The binder covers a largely hydrophobic surface of a short chain dehydrogenase from Sphingobacteriaceae, made up of an exposed strand edge and the helices on either side. In the starting design, a 63-residue minibinder, the first strand pairs with that edge while a helix lies alongside it. All structures and binding outcomes here are computational estimates, and none has been measured.

Target sequence: MNLKNKTILITGGASGIGLEAAKQFLTLGNKVIITGRNLLKLEEAKKAYPELTIIQSDAANPQDAIALFQKVEYLGRIDILYNNVGVMSGPLNLGVASAKHFEAAENEININYLGVIQLNNLFIEMLNV

Starting binder: VRAIITQYGKHIRAAIYDPEDGEIVEERVVEVDDDDDDDDDFEESIFKLLSRLISLLDSIFSN

Structure prediction before any mutation:
Amino acid sequence: MNLKNKTILITGGASGIGLEAAKQFLTLGNKVIITGRNLLKLEEAKKAYPELTIIQSDAANPQDAIALFQKVEYLGRIDILYNNVGVMSGPLNLGVASAKHFEAAENEININYLGVIQLNNLFIEMLNV
Amino acid sequence: VRAIITQYGKHIRAAIYDPEDGEIVEERVVEVDDDDDDDDDFEESIFKLLSRLISLLDSIFSN
Repeated sequence: MNLKNKTILITGGASGIGLEAAKQFLTLGNKVIITGRNLLKLEEAKKAYPELTIIQSDAANPQDAIALFQKVEYLGRIDILYNNVGVMSGPLNLGVASAKHFEAAENEININYLGVIQLNNLFIEMLNV
Repeated sequence: VRAIITQYGKHIRAAIYDPEDGEIVEERVVEVDDDDDDDDDFEESIFKLLSRLISLLDSIFSN
């Protein structure tokens, strides 16, 4: 197995698919950093898998992406950025006026597209060292 | 960074970079075929997806 002794950053890794991926990467002999906005979930994941590094970060917040990059850069480099994000607010009934429709759509775009693009742009710079 | 992985549900896109010049040397899409929205097998689909991803990543770091 050549996928060992790597450092992997997984966004949204405190539950679901991301946590399963984190578990499998750890089992293969890698370092794993997980992020999420829910600190309690991150702490529960670290309690279950003490080898995890956890960093609280809100994918919808551009300043959190910058801070995350700075924290990871201080800790060292990563080999793999794993964008495990995806929120779905469910079907929106656009025939009904609701302030919730715009807010839900804005949040999905911020997390699923803009947040991913921003992190990709930040972390691609690590190649220059 | 050697690889950037983006996952949206059952689809994973992997972009692999050359460590010397930073150019993308490979892009692959990994997905569970058939995808069914039945959801009975959602957990099994996730394990298949992760298995395919790990195999891809393992091959990238081989000589």

Each trial alters the parent sequence, meaning the best design so far, and is compared with it. Changes are always in the binder, and the residues it contacts belong to the target.

What happens with A to L at position 3 and D to T at position 37? The pair is predicted to strengthen binding and becomes the parent sequence. In the first strand, position 3 trades backbone hydrogen bonds with the target's D79 and L81 for packing against I80, a natural partner for leucine. The binder's R2 also gains a hydrogen bond to the L127 backbone. Loop position 37 makes no lasting contact, though its contribution cannot be separated.

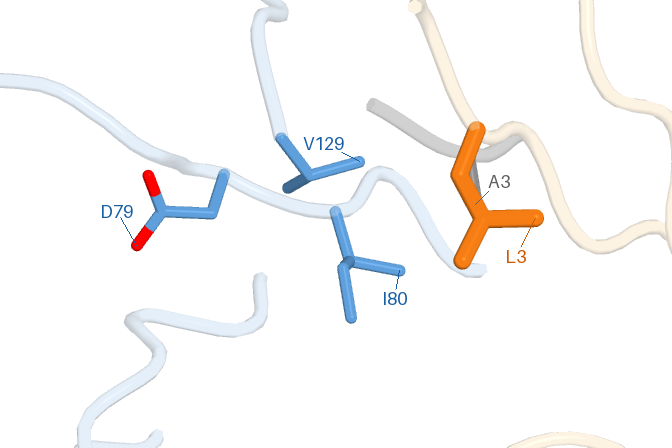
A to L at position 3 near the target's D79, I80 and V129, with the old side chain gray, the new one orange and target residues blue. In every panel, a dashed line is a polar contact in that particular model; some don't hold up in repeat predictions, and the text doesn't count them.

How about I to V at position 5 with P to D at position 19? Predicted affinity decreases. Valine keeps the strand's backbone bonds to the target's L81 and N83 and still touches Y82, but, being one carbon shorter, no longer reaches I80. The new loop aspartate only grazes N128.

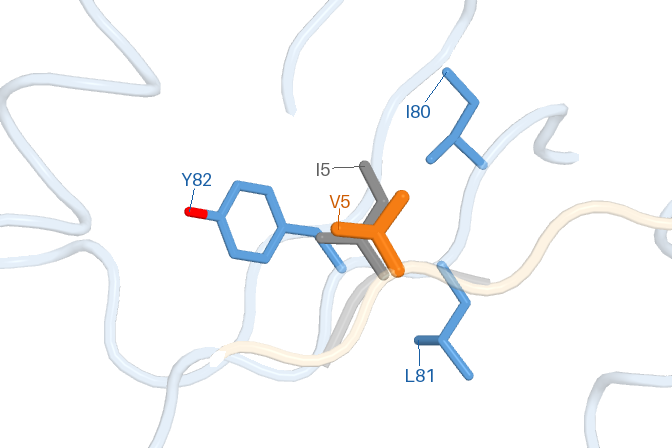
I to V at position 5 beside the target's I80, L81 and Y82.

What follows from Y to H at position 8, L to K at position 50 and S to L at position 62? Together they are predicted to diminish binding. Histidine gives up the target's V85 and N112 for Y113. On the binder's helix, lysine keeps Q24 but loses E20 and A21, suggesting that leucine fits this patch better. Position 62 remains marginal.

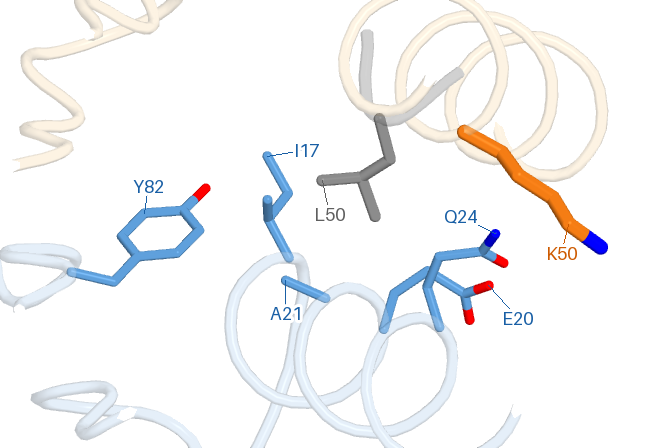
L to K at position 50 among the target's I17, E20, A21, Q24 and Y82.

Next, what of L to Y at position 3 and I to P at position 5? Predicted affinity falls sharply, and the complex cannot be modelled reliably. The parent's I5 pairs with the target's L81 and N83 through its backbone. Proline has no amide hydrogen to donate, so it plausibly disrupts that pairing, while tyrosine may fit poorly against I80.

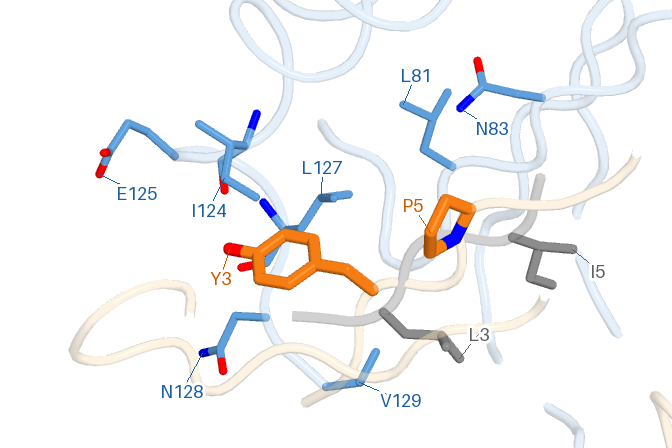
L to Y at position 3 and I to P at position 5, laid onto the parent's pose near the target's L81, N83 and L127.

Suppose the changes are L to I at position 3, Q to W at position 7 and L to E at position 50? These are predicted to weaken binding. Isoleucine keeps the target's I80 and restores backbone bonds to D79 and L81. Tryptophan, however, retains only I17, losing glutamine's hydrogen bonds to Y82, N83 and V85. Glutamate loses Q24 and sits against E20, where like charges may repel.

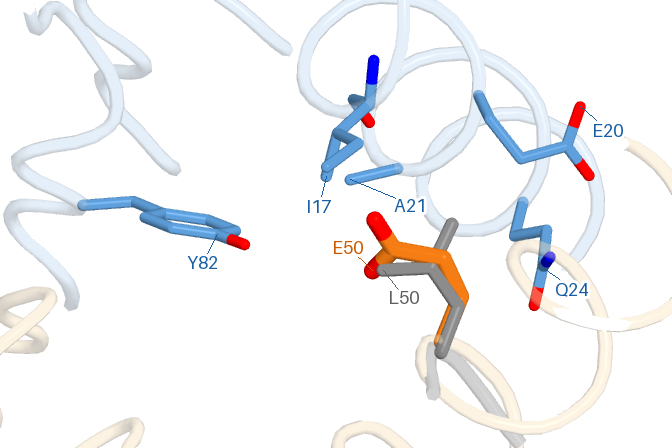
L to E at position 50 near the target's E20, A21 and Q24.

What do R to Y at position 2, Q to V at position 7 and L to W at position 50 bring? A large drop in affinity is predicted, with no dependable placement of the binder. The parent's arginine forms a salt bridge with the target's E125 and hydrogen bonds to the I124 and L127 backbones. Tyrosine lacks that charge, valine lacks glutamine's bonding side chain, and tryptophan may crowd the helix contact.

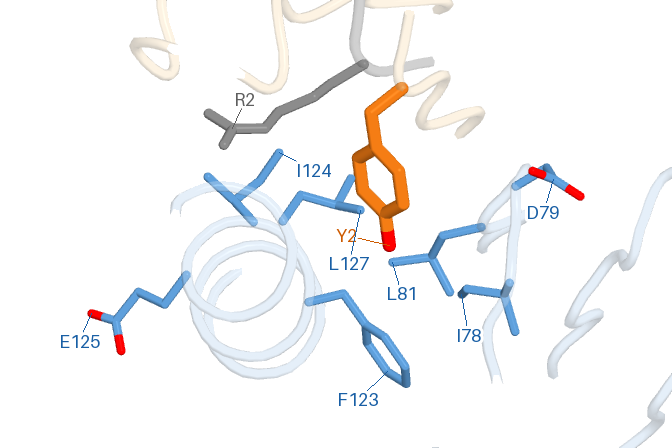
R to Y at position 2 near the target's I124, E125 and L127.

How does the binder respond to L to G at position 3, Y to A at position 8 and D to S at position 58? Its predicted affinity decreases. Glycine pairs with the target's strand but has no side chain for I80, and alanine leaves V85 and N112 behind. Near the end of the binder's helix, serine still touches N2 but loses aspartate's hydrogen bonds there and its contact with M1.

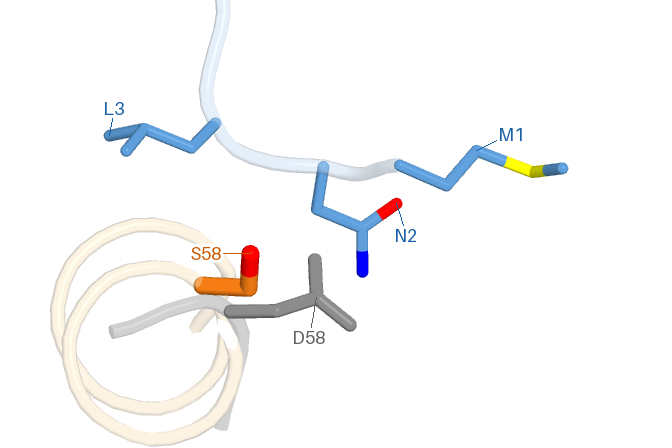
D to S at position 58 beside the target's M1, N2 and L3.

What about K to L at position 10, D to T at position 21 and S to A at position 62? This set is predicted to boost binding and is carried forward. Neither loop position engages the target steadily, and position 62 only brushes N2 before and after. The binder's I4 and Y17 regain contact with L81 and I124, so any benefit seems indirect.

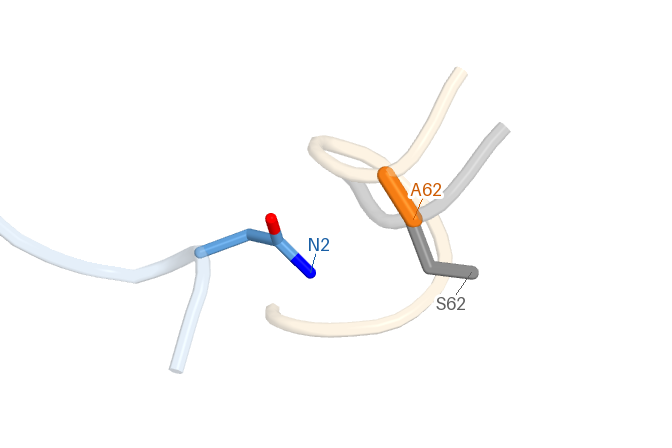
S to A at position 62 near the target's N2.

Where do Q to Y at position 7, Y to Q at position 8 and F to S at position 61 lead? They are predicted to weaken binding greatly, and the modelled arrangement is uncertain. In the parent, Q7 hydrogen bonds to the target's Y82, Y8 only skims Y113, and F61 nestles among N2, L3, K6, I80 and V129. A small, polar serine is unlikely to fill that space.

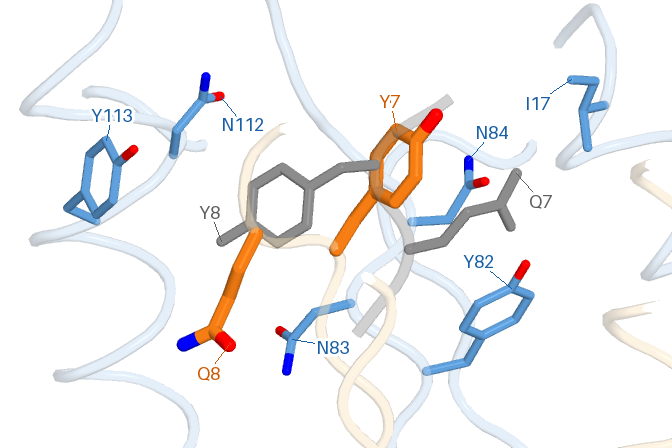
Q to Y at position 7 and Y to Q at position 8 near the target's I17, Y82, N112 and Y113.

What comes of I to V at position 46 and L to I at position 50? Predicted affinity is essentially unchanged, so the parent sequence stays. Valine keeps the target's I17 and E20, while isoleucine holds A21 and Q24 but loses E20. This part of the helix appears to tolerate similar aliphatic side chains.

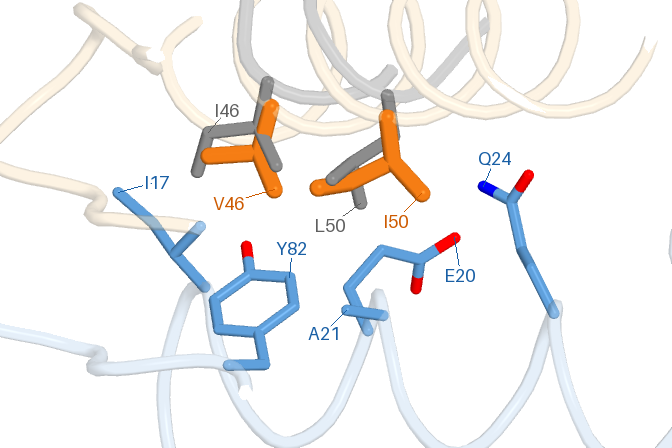
I to V at position 46 and L to I at position 50 facing the target's I17, E20, A21 and Q24.

What is the effect of H to R at position 11, D to T at position 33 and D to G at position 39? Predicted affinity increases, making this the parent sequence. None of these positions, one in the second strand and two in a loop, holds a steady contact before or after. The target's V129 shifts from the binder's V1 and F61 to its R2 and P19, but the contacts offer no clear explanation.

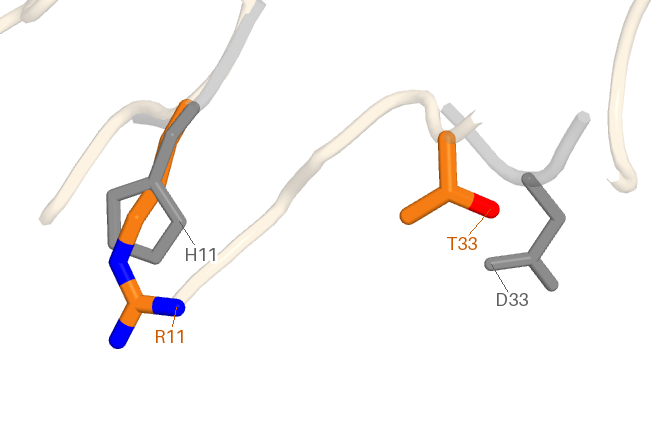
H to R at position 11 and D to T at position 33, with no target residue close enough to be drawn.

How do I to V at position 5, P to D at position 19 and D to M at position 40 fare? The combination is predicted to diminish binding. Valine again loses the target's I80, and aspartate gives up proline's nonpolar contact with V129. Position 40 stays off the interface, while the binder's R2 lets go of I124.

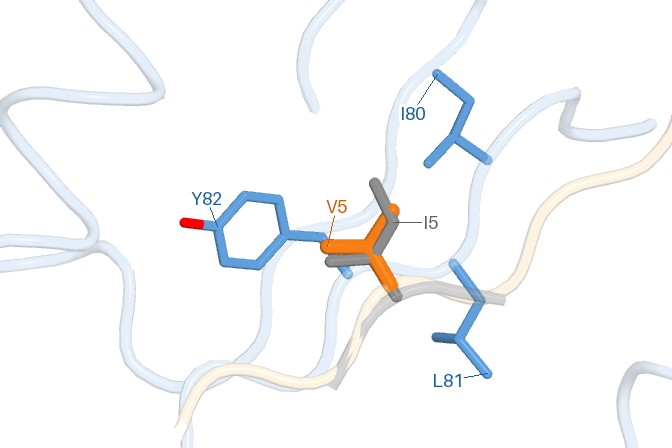
I to V at position 5 alongside the target's I80, L81 and Y82.

What if the changes are V to A at position 1, I to N at position 4 and F to I at position 47? Binding is predicted to weaken substantially. Asparagine hydrogen bonds to the target's N83 and N120 but abandons the hydrophobic L81 and L127, probably a poor exchange. Position 47 loses E20, and position 1 remains peripheral.

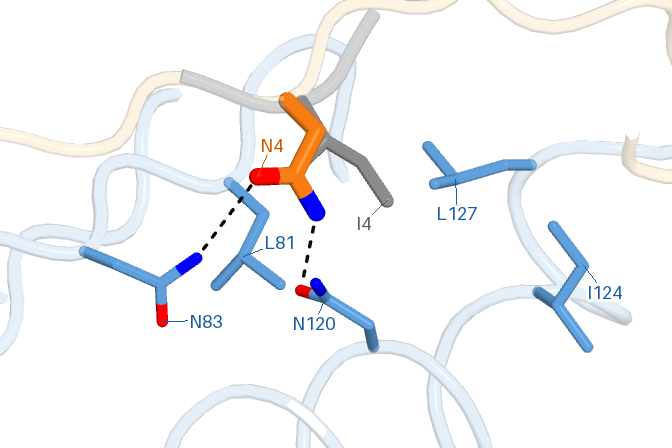
I to N at position 4 among the target's L81, N83, N120 and L127.

And Y to M at position 17, L to I at position 53 and I to W at position 54? Predicted affinity drops steeply, and no trustworthy complex emerges. In the parent, position 17 rests on the target's I124, position 53 on Y82, and position 54 among M1, L3, Q24 and L28. Tryptophan may be too large for that pocket, though all three changes could contribute.

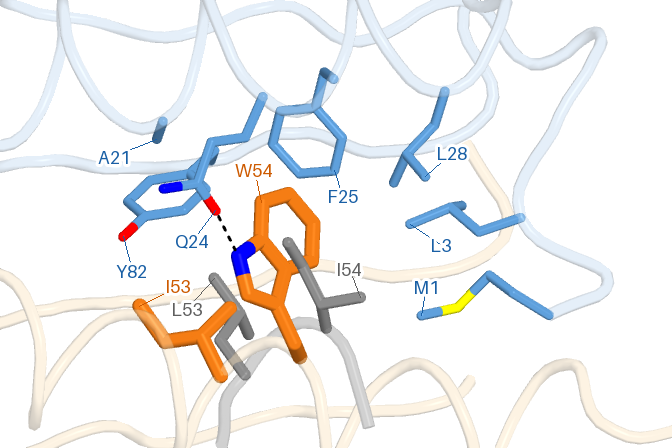
L to I at position 53 and I to W at position 54 near the target's L3, Q24, L28 and Y82.

What results from I to V at position 5 and I to V at position 16? The two are predicted to weaken binding. Position 16, in the second strand, has no steady target contact, while position 5 once more loses I80 and the binder's R2 loses its salt bridge with E125. Three similar outcomes with valine at position 5 suggest that isoleucine's extra carbon matters, although that change is never made alone.

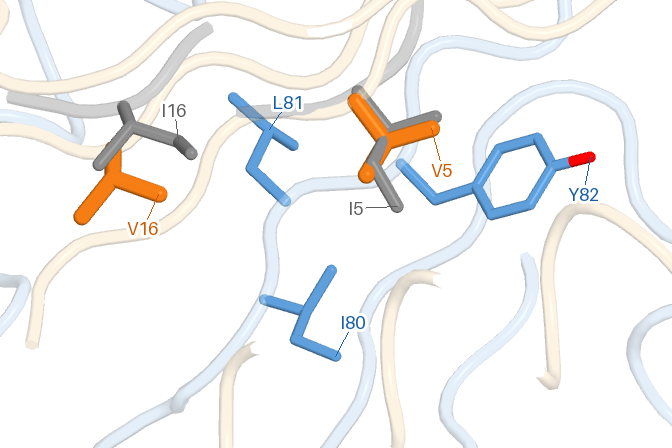
I to V at position 5 and I to V at position 16, with the target's I80, L81 and Y82.

How do Y to R at position 8, F to M at position 42 and L to Y at position 53 play out? They are predicted to diminish binding markedly. Arginine hydrogen bonds to the target's V85 and N112 backbones but loses the ring's packing on V85. Position 42 loses a faint contact with I17, and the bulkier tyrosine at position 53 hardly meets Y82, hinting that shape matters more than size.

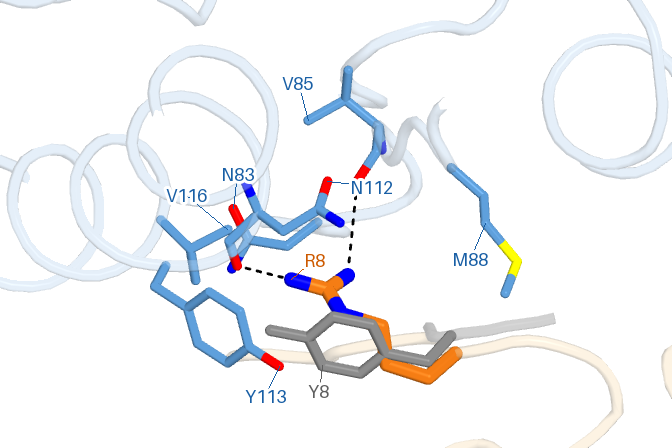
Y to R at position 8 near the target's V85, N112 and Y113.

What happens with V to L at position 1, R to Y at position 2 and L to Y at position 3? A large loss of affinity is predicted. Position 1 drifts out of contact, and position 2 loses the salt bridge with the target's E125 and the hydrogen bonds to I124 and L127. Position 3 forms backbone bonds but leaves I80, so strand pairing alone seems insufficient.

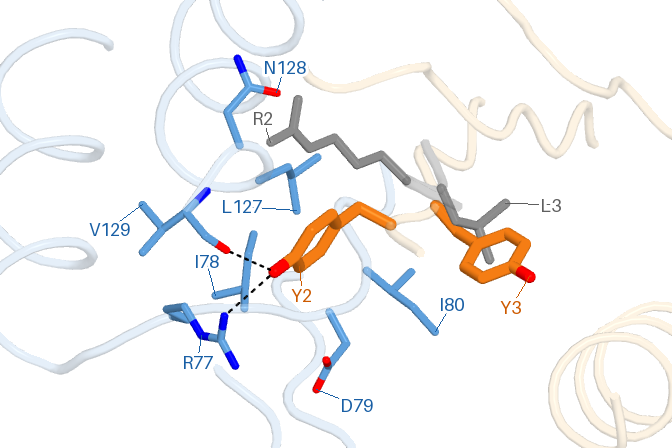
R to Y at position 2 and L to Y at position 3 near the target's D79, I80 and L127.

What about Q to E at position 7, G to R at position 9 and F to E at position 61? These are predicted to weaken binding severely, leaving the binder's placement in doubt. Glutamate would put charge beside the target's I17 at position 7, and against L3 and I80 at position 61. Arginine adds bulk where the loop glycine just skirts I17.

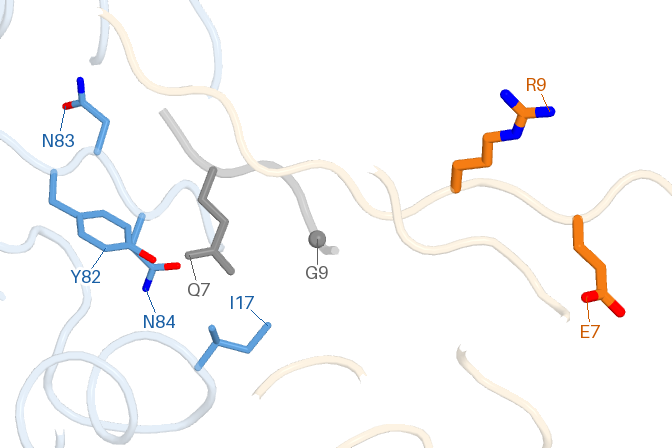
Q to E at position 7 and G to R at position 9, laid onto the parent's pose near the target's I17, Y82, N83 and N84.

How does the design fare with Q to N at position 7, E to D at position 26 and L to V at position 56? Predicted affinity decreases. Asparagine keeps hydrogen bonds to the target's Y82 and N83 and adds N84, but loses I17 and the backbone bond to V85, perhaps because it is shorter. The other two positions make no lasting target contact.

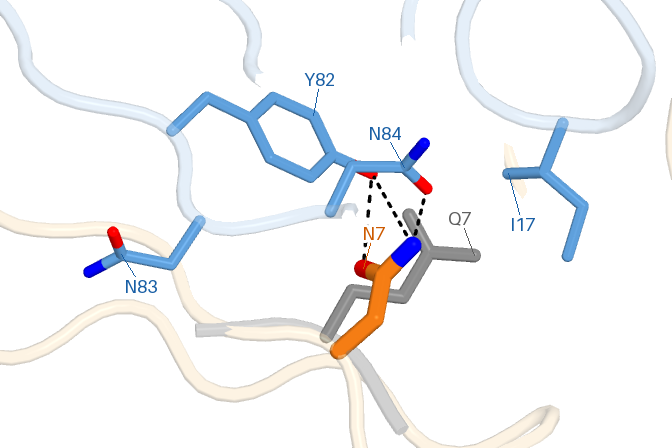
Q to N at position 7 among the target's I17, Y82, N83 and N84.

The best design carries L3, L10, R11, T21, T33, T37, G39 and A62, and is predicted to bind much more strongly than the start, with a confidently modelled interface. Of these new residues, only L3 contacts the target steadily.

Final binder: VRLIITQYGLRIRAAIYDPETGEIVEERVVEVTDDDTDGDDFEESIFKLLSRLISLLDSIFAN

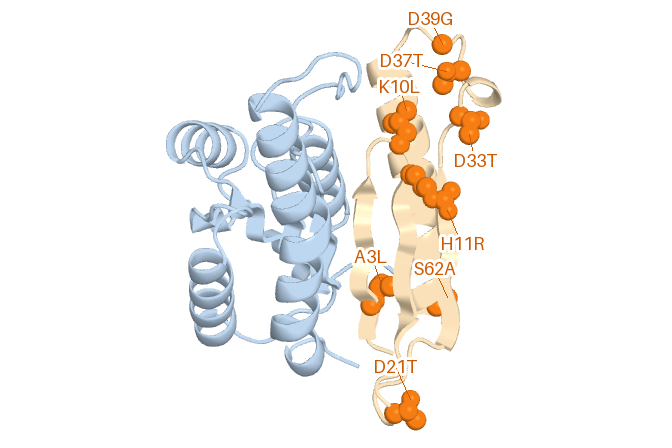
The final complex, with the target pale blue, the binder pale orange and side chains that differ from the start as orange spheres.

Since changes always come in groups, preferences at single positions are inferences. The predictions favor a first strand paired with the target's L81 to V85. It carries arginine at position 2 for E125, leucine at 3 and isoleucine at 5 against I80, and isoleucine at 4 against L81 and L127. Glutamine at 7 spans I17 and Y82, and tyrosine at 8 reaches V85 and N112.

On the binder's helix, the predictions favor medium aliphatic side chains at positions 46, 50, 53 and 54, aspartate at 58 to hydrogen bond with the target's N2, and phenylalanine at 61 against the target's L3 and I80. They argue against proline in the paired strand, shortening position 5 or 7, bulky aromatics at 2, 3, 7, 50, 53 or 54, and polar or charged replacements at 4, 50 or 61.